# Mutations in a nanobody against the minor capsid protein

The target was the minor capsid protein.

Target sequence: MDTKQLDLDDRLADFFDKETGGTIMLGHMPENGQVSLLQDPGSAPTGAPYFNGNEPMSMQYEVLCSTQDYLTARQLLSPIANAISKISGETVQSQNGTFTCDHAEVTGFPFNQLVDTSGKMFWITNFIVYIDLIREE

Starting nanobody, numbered sequentially along the chain: ELQLVESGGGLVQAGGSLTVSCAASGFTRDYTLMGWSRQAPGKERELVAAILRSGFIIYADTVKGRFTISRDNAKNTLYLQMNSLKPEDTAMYYCAKSVQENGQAKTYWGQGTQVTVSG

A model of the two together, with the target as the first chain:
């Protein structure tokens, strides 16, 4: 299929970098003190395509944080949760014309799922970004 | 009713291999992760491996390169292939599945399967 590649992941990472002052890793295991953005399965249309062929979509994501202590985890994840609430067509814009963003919502608050014997913790937050997918002209 | 049943544990010589499995039933909600933890006598439960909803995989540093987690969604089964086993891997191995509902995490655990590495 001849479609431009959706650049939402890159634009989200750029936005999180600005909002948190950090560097968000796309699709990589976070090292200690890092945060990664991962796309989840289950992205789906939210309604019928518009007459111009654009399609409203829900795009599913998770944020994975690796830290050695609880307070650091909260300091890393709180700005991310705040940034998610600011996602909009004004703050997240495609650079190749493949989408327009509407808003995002957190679907689960951060929680500590995993602790190894060294005290390394992994924290996960899930969220959905609502966009219009722009097809070819 | 959500149910997790581990199997495949046993006695194995150091340097050997073993696969444990976890059959899941009754799941009606999307999960955030599935994984394996272990608990040796007198020690706290520790992460072994997890697979996230995204398909991303996490391993504890102590098992990287030796253990492989996988899942078969058609069979609702999670696997842990354990190679190059050491006596230090001796533990009760627990399957876990975590879900998010209404902003709260809930983790379900199996009963565990014993892995004993001798030699």
């Amino acid at each position: 299929m001849d479609t431009k590649q959706l650049d939402l992941d890159d634009r989200l990472a750029d936005f999180f970098d600005k909002e948190t002052g950090g560097t968000i890793m796309l699709g990589h295991m976070p090292e200690n003190g890092q945060v990664s953005l991962l796309q989840d399965p289950g992205s789906a249309p939210t309604g019928a395509p518009y007459f111009n062929g654009n399609e409203p979509m829900s795009m599913q994501y998770e944020v994975l944080c690796s830290t050695q202590d609880y307070l650091t985890a909260r300091q890393l994840l709180s700005p991310i949760a705040n940034a998610i609430s600011k996602i909009s067509g004004e703050t997240v814009q495609s650079q190749n014309g493949t989408f327009t963003c509407d808003h995002a919502e957190v679907t689960g608050f951060p929680f500590n799922q995993l602790v190894d014997t060294s005290g390394k913790m992994f924290w996960i937050t899930n969220f959905i970004v609502y966009i219009d997918l722009i097809r070819e002209e | 009713e959500l149910q997790l049943v581990e199997s495949g544990g046993g006695l194995v010589q150091a340097g050997g291999s073993l696969t444990v499995s976890c059959a899941a039933s009754g799941f009606t909600r999307d999960y955030t992760l599935m994984g394996w933890s272990r608990q040796a006598p007198g020690k706290e439960r520790e992460l072994v491996a997890a697979i996230l909803r995204s398909g991303f995989i996490i391993y504890a540093d102590t098992v990287k390169g030796r253990f492989t987690i996988s899942r078969d969604n058609a069979k609702n089964t999670l696997y842990l292939q354990m190679n190059s086993l050491k006596p230090e891997d001796t533990a009760m191995y627990y399957c876990a599945k975590s879900v998010q509902e209404n902003g709260q995490a809930k983790t379900y655990w199996g009963q565990g399967t014993q892995v004993t590495v001798s030699g």

Every structure and outcome described here was computed, and none was measured.

## R53V

The R53V mutant, altered in the binder's second complementarity-determining region (CDR2), ranked lower than the starting nanobody, which served as the parent sequence. A long cationic side chain became short and hydrophobic, but neither protein could be placed reliably on the target, so no contact explained the result.

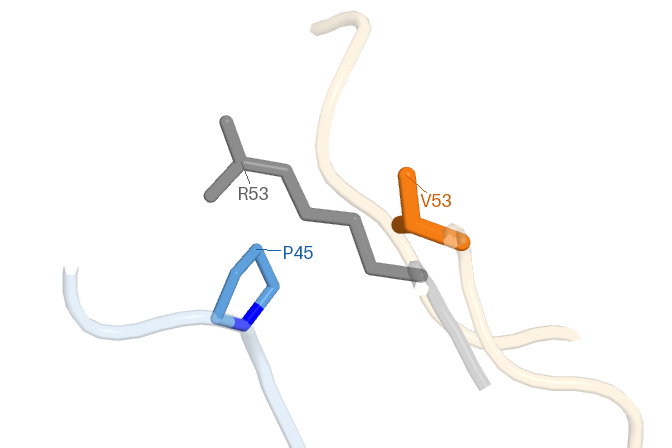
Binder mutation R53V with target P45, showing the old side chain in gray, the new one in orange and the target in blue. In every panel, a dashed line is a polar contact in that particular model; only those that persist from model to model count as bonds in the text.

## S98H

In CDR3, S98H was predicted to weaken binding and was discarded. An imidazole ring replaced a small hydroxyl group, and the binding mode was uncertain with either residue.

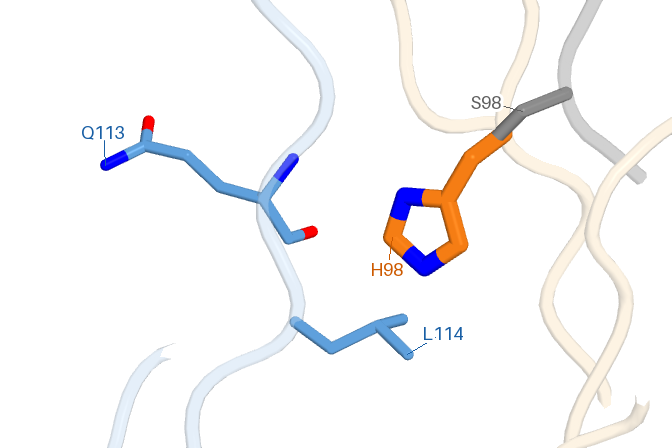
Binder mutation S98H with target Q113 and L114.

## A50K

Predicted affinity decreased with the CDR2 mutation A50K. Lysine added length and positive charge without yielding a well-defined complex, leaving the cause unknown. Alanine was retained.

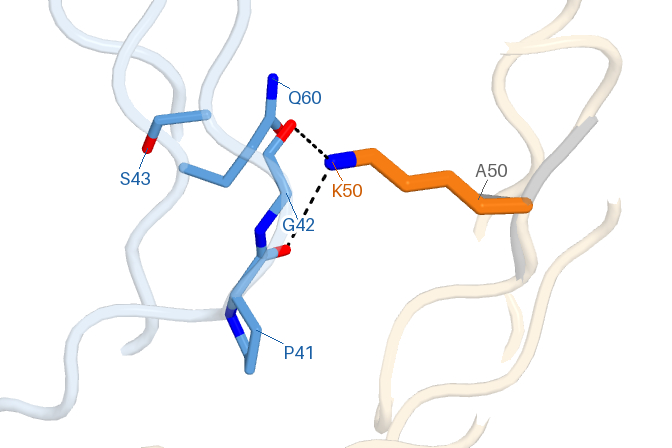
Binder mutation A50K with target P41, G42, S43 and Q60.

## T32K and A105F

Combining T32K in CDR1 with A105F in CDR3 gave a mutant that ranked worse than the parent sequence. Without a dependable structure, the effects of the added charge and the aromatic ring could not be separated. Both mutations were dropped.

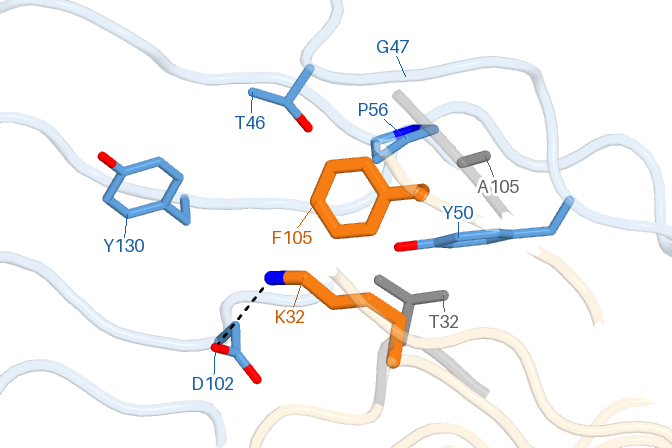
Binder mutations T32K and A105F with target T46, G47, Y50, P56, D102 and Y130.

## S54Y and I58S

With S54Y and I58S together in CDR2, predicted binding was weaker. One position gained bulk while the other lost hydrophobic surface, but the nanobody's orientation remained unresolved and neither change could be singled out. The parent sequence stood.

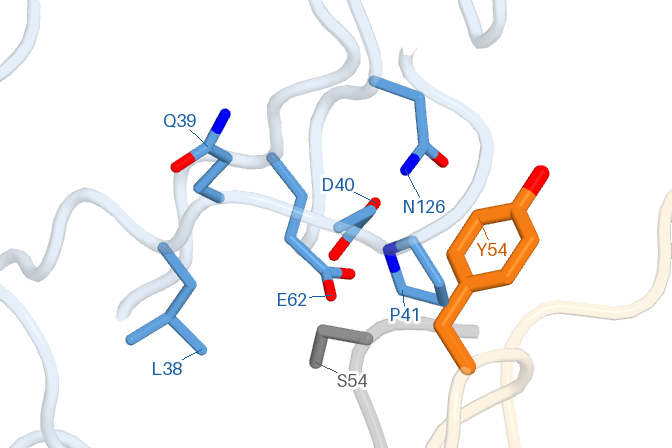
Binder mutation S54Y with target L38, Q39, D40, P41, E62 and N126.

## L33R and L52P

The mutant carrying L33R in CDR1 and L52P in CDR2 ranked lower and was set aside. Two hydrophobic leucines gave way to a charged residue and one that restricts the backbone. The modelled complexes were too uncertain to show which mattered.

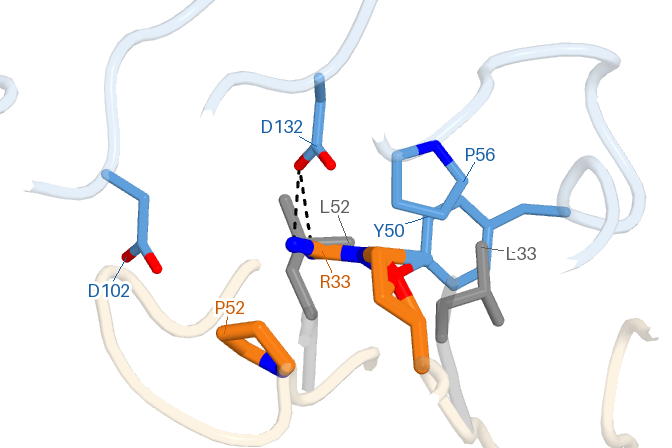
Binder mutations L33R and L52P with target Y50, P56, D102 and D132.

## L33H and S54K

Pairing L33H in CDR1 with S54K in CDR2 decreased predicted affinity. The pair introduced a polar ring and a long basic side chain, again with no trustworthy contacts to interpret. The starting nanobody remained the parent sequence.

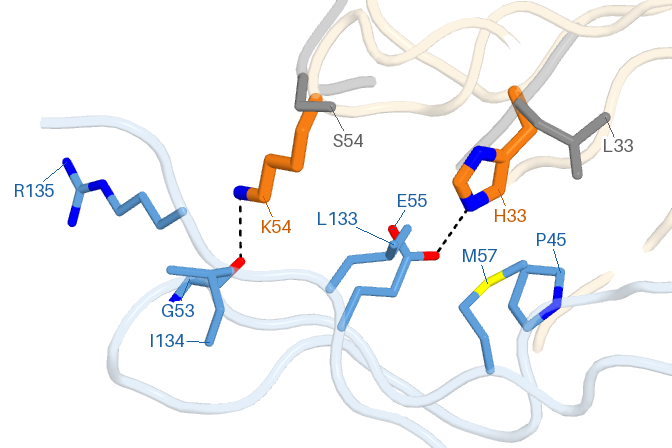
Binder mutations L33H and S54K with target P45, G53, E55, M57, L133, I134 and R135.

## F56M

F56M, in CDR2, was predicted to strengthen binding. Whereas the parent sequence had no settled position on the target, this mutant formed a defined complex in which M56 lay against target H28, M29 and L38. Methionine is hydrophobic but more flexible than phenylalanine, and may have adapted better to this junction of loop and strand. The old ring's contacts were unknown, so that explanation remained an inference. The mutant became the parent sequence.

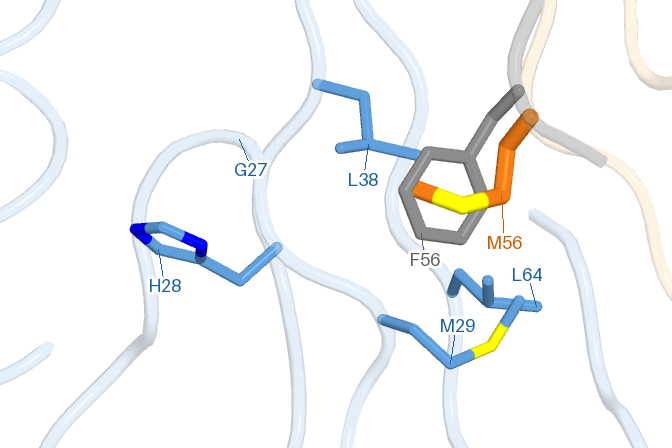
Binder mutation F56M with target G27, H28, M29, L38 and L64.

## T107W

Adding T107W in CDR3 increased predicted affinity. The binder's threonine had made no persistent contact with the target, whereas tryptophan reached target L114. The broad indole ring probably covered hydrophobic surface that the shorter residue had left exposed. T107W was carried forward with F56M.

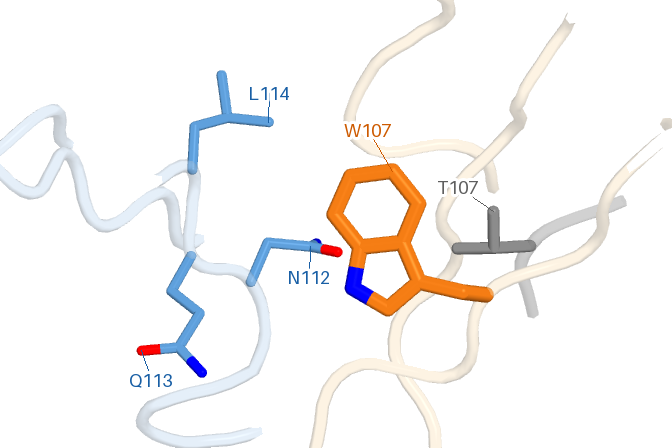
Binder mutation T107W with target N112, Q113 and L114.

## S54K

Introduced alone into the new parent sequence, S54K ranked far lower. Binder S54 had nestled against target L38 and E62, forming a hydrogen bond to E62 and a backbone-mediated one to D40. With lysine, the complex was no longer reliably defined. Although a positive charge might seem suited to these acidic neighbours, the site apparently depended more on serine's small size and hydrogen-bond geometry. Serine was kept.

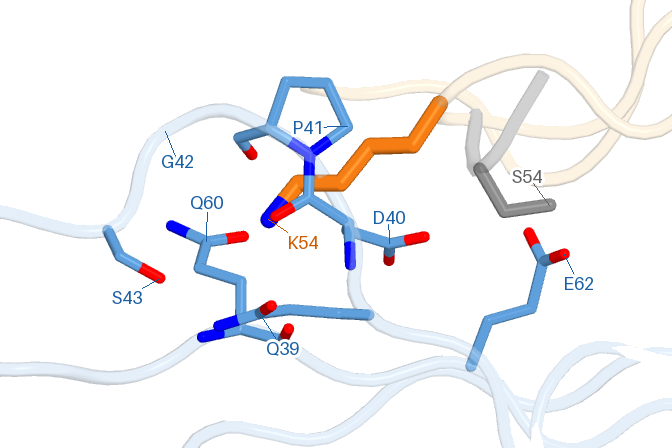
Binder mutation S54K with target Q39, D40, P41, Q60 and E62.

## R53P

Predicted binding was much weaker with R53P in CDR2. The binder's arginine had formed a salt bridge with target D40, a hydrogen bond to Q60 and a backbone hydrogen bond to E62, whereas the mutant had no clear binding mode. Proline lacks both the guanidinium group and an amide hydrogen, and it may also have distorted the loop. The mutation was rejected.

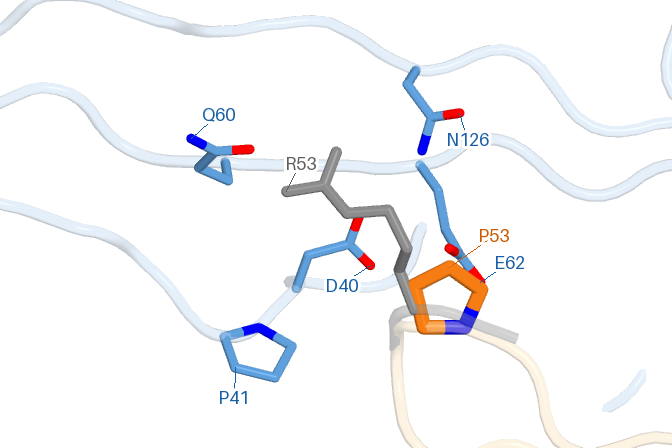
Binder mutation R53P with target D40, P41, Q60, E62 and N126.

## Y31F and A50Y

The double mutant with Y31F in CDR1 and A50Y in CDR2 ranked far higher. Binder residue 31 made no lasting target contact in either form. At position 50, alanine had only grazed target L114, while tyrosine packed against it. Elsewhere, binder L33 gained contacts with target N112 and I124, and binder L47 with target V115, although binder R53 lost its salt bridge to target D40.

More extensive packing across the target's strands plausibly outweighed the lost ion pair. The contacts pointed toward Y50, but neither mutation was tested alone, and F31 could have acted indirectly through loop shape. Both entered the parent sequence.

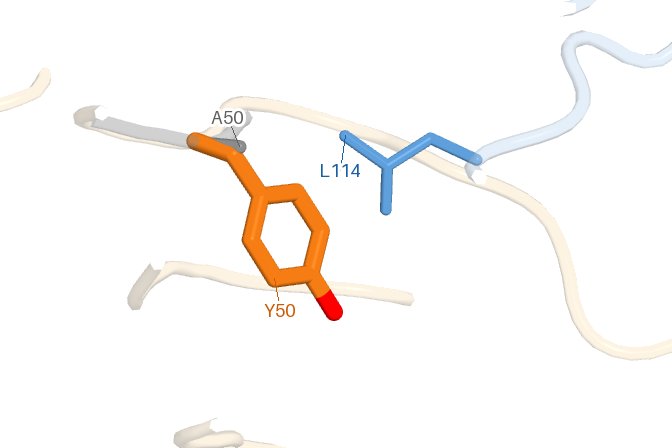
Binder mutation A50Y with target L114.

## I58L

The CDR2 mutation I58L left predicted affinity essentially unchanged. Isoleucine had rested on target F122, and leucine additionally touched target M29 and L64. Binder E46 gained a hydrogen bond to the backbone of target T117, while binder R53 lost its hydrogen bond to target Q60. These changes may have offset one another, since broader contact brought no evident advantage. The parent sequence kept I58.

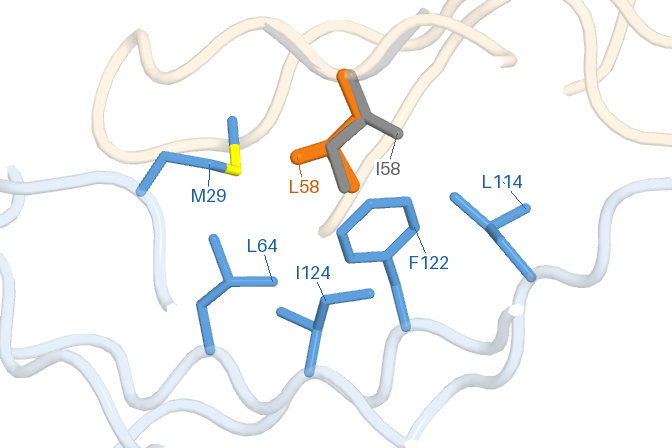
Binder mutation I58L with target M29, L64, L114, F122 and I124.

## S98I

S98I in CDR3 ranked worse than the parent sequence and was not adopted. Serine had formed a hydrogen bond to target N112, and isoleucine merely leaned against that residue. The likely cost was leaving a polar amide beside hydrocarbon instead of a hydrogen-bond partner. Histidine had also ranked lower earlier, consistent with a preference for a small polar residue, though that comparison lacked a reliable structure.

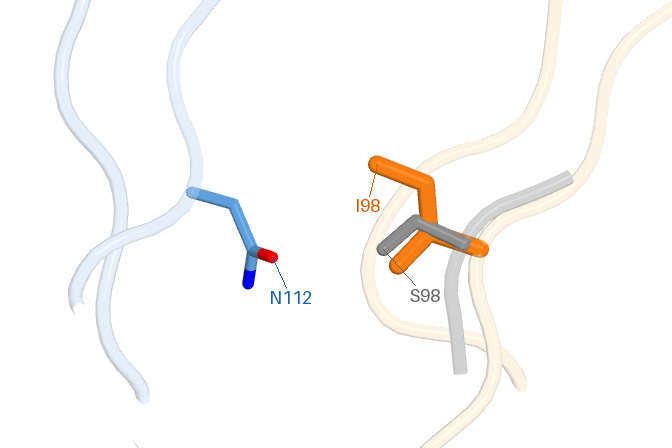
Binder mutation S98I with target N112.

## S54R

S54R was predicted to weaken binding greatly and was discarded. In the parent sequence, the CDR2 serine still fitted against target L38 and E62 and made hydrogen bonds to D40 and E62. The arginine mutant could not be positioned with confidence. Together with the lysine mutant, and less directly the double mutant containing tyrosine, this suggested that the site had little room for a large side chain.

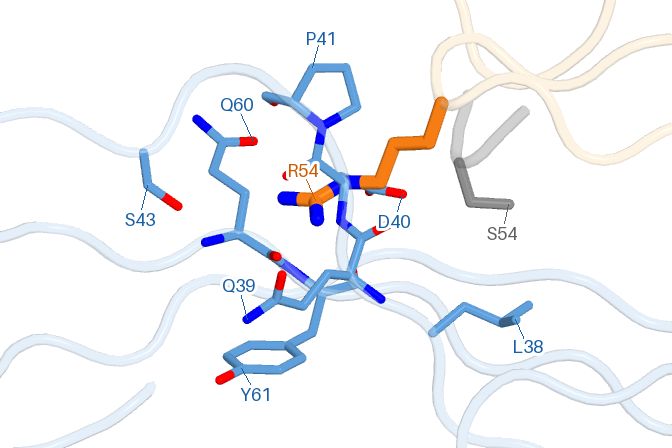
Binder mutation S54R with target L38, Q39, D40, P41, S43, Q60 and Y61.

## The resulting nanobody and the target's preferences

The best design carried Y31F, A50Y, F56M and T107W. It ranked far higher than the starting nanobody, and its interface was predicted with confidence.

Final sequence: ELQLVESGGGLVQAGGSLTVSCAASGFTRDFTLMGWSRQAPGKERELVAYILRSGMIIYADTVKGRFTISRDNAKNTLYLQMNSLKPEDTAMYYCAKSVQENGQAKWYWGQGTQVTVSG

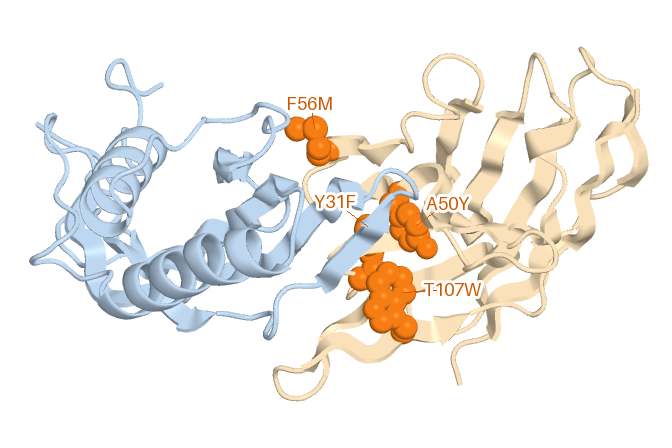
The whole final complex, with the target in pale blue, the binder in pale orange and the side chains of Y31F, A50Y, F56M and T107W as orange spheres.

The predictions favored hydrophobic coverage of the target's strands. Target L114 was surrounded by binder L33, L47, Y50 and W107, and large aromatic residues at 50 and 107 featured in higher-ranking designs. Binder L52 met target E62, L64 and I124. Flexible methionine was preferred to phenylalanine at binder position 56, while either isoleucine or leucine served at 58, against target F122.

At the polar sites, the predictions favored serine at binder position 54, beside target D40 and E62, and at 98, which shared target N112 as a hydrogen-bond partner with binder T32. Arginine was preferred at binder position 53, although its salt bridge appeared dispensable. Other modelled contacts were never probed by mutation, including hydrogen bonds from binder E46 and G103 to target T117 and F109, respectively, and a salt bridge between binder D61 and target K120.

The binder substitutions to avoid, on these predictions, were long basic residues at 54, proline or valine at 53, and isoleucine or histidine at 98. Lysine at 50 and the paired mutations that removed L33 or L52 also ranked lower, though without interpretable contacts. Overall, the models favored extending nonpolar packing while preserving the small hydrogen-bonding residues beside it.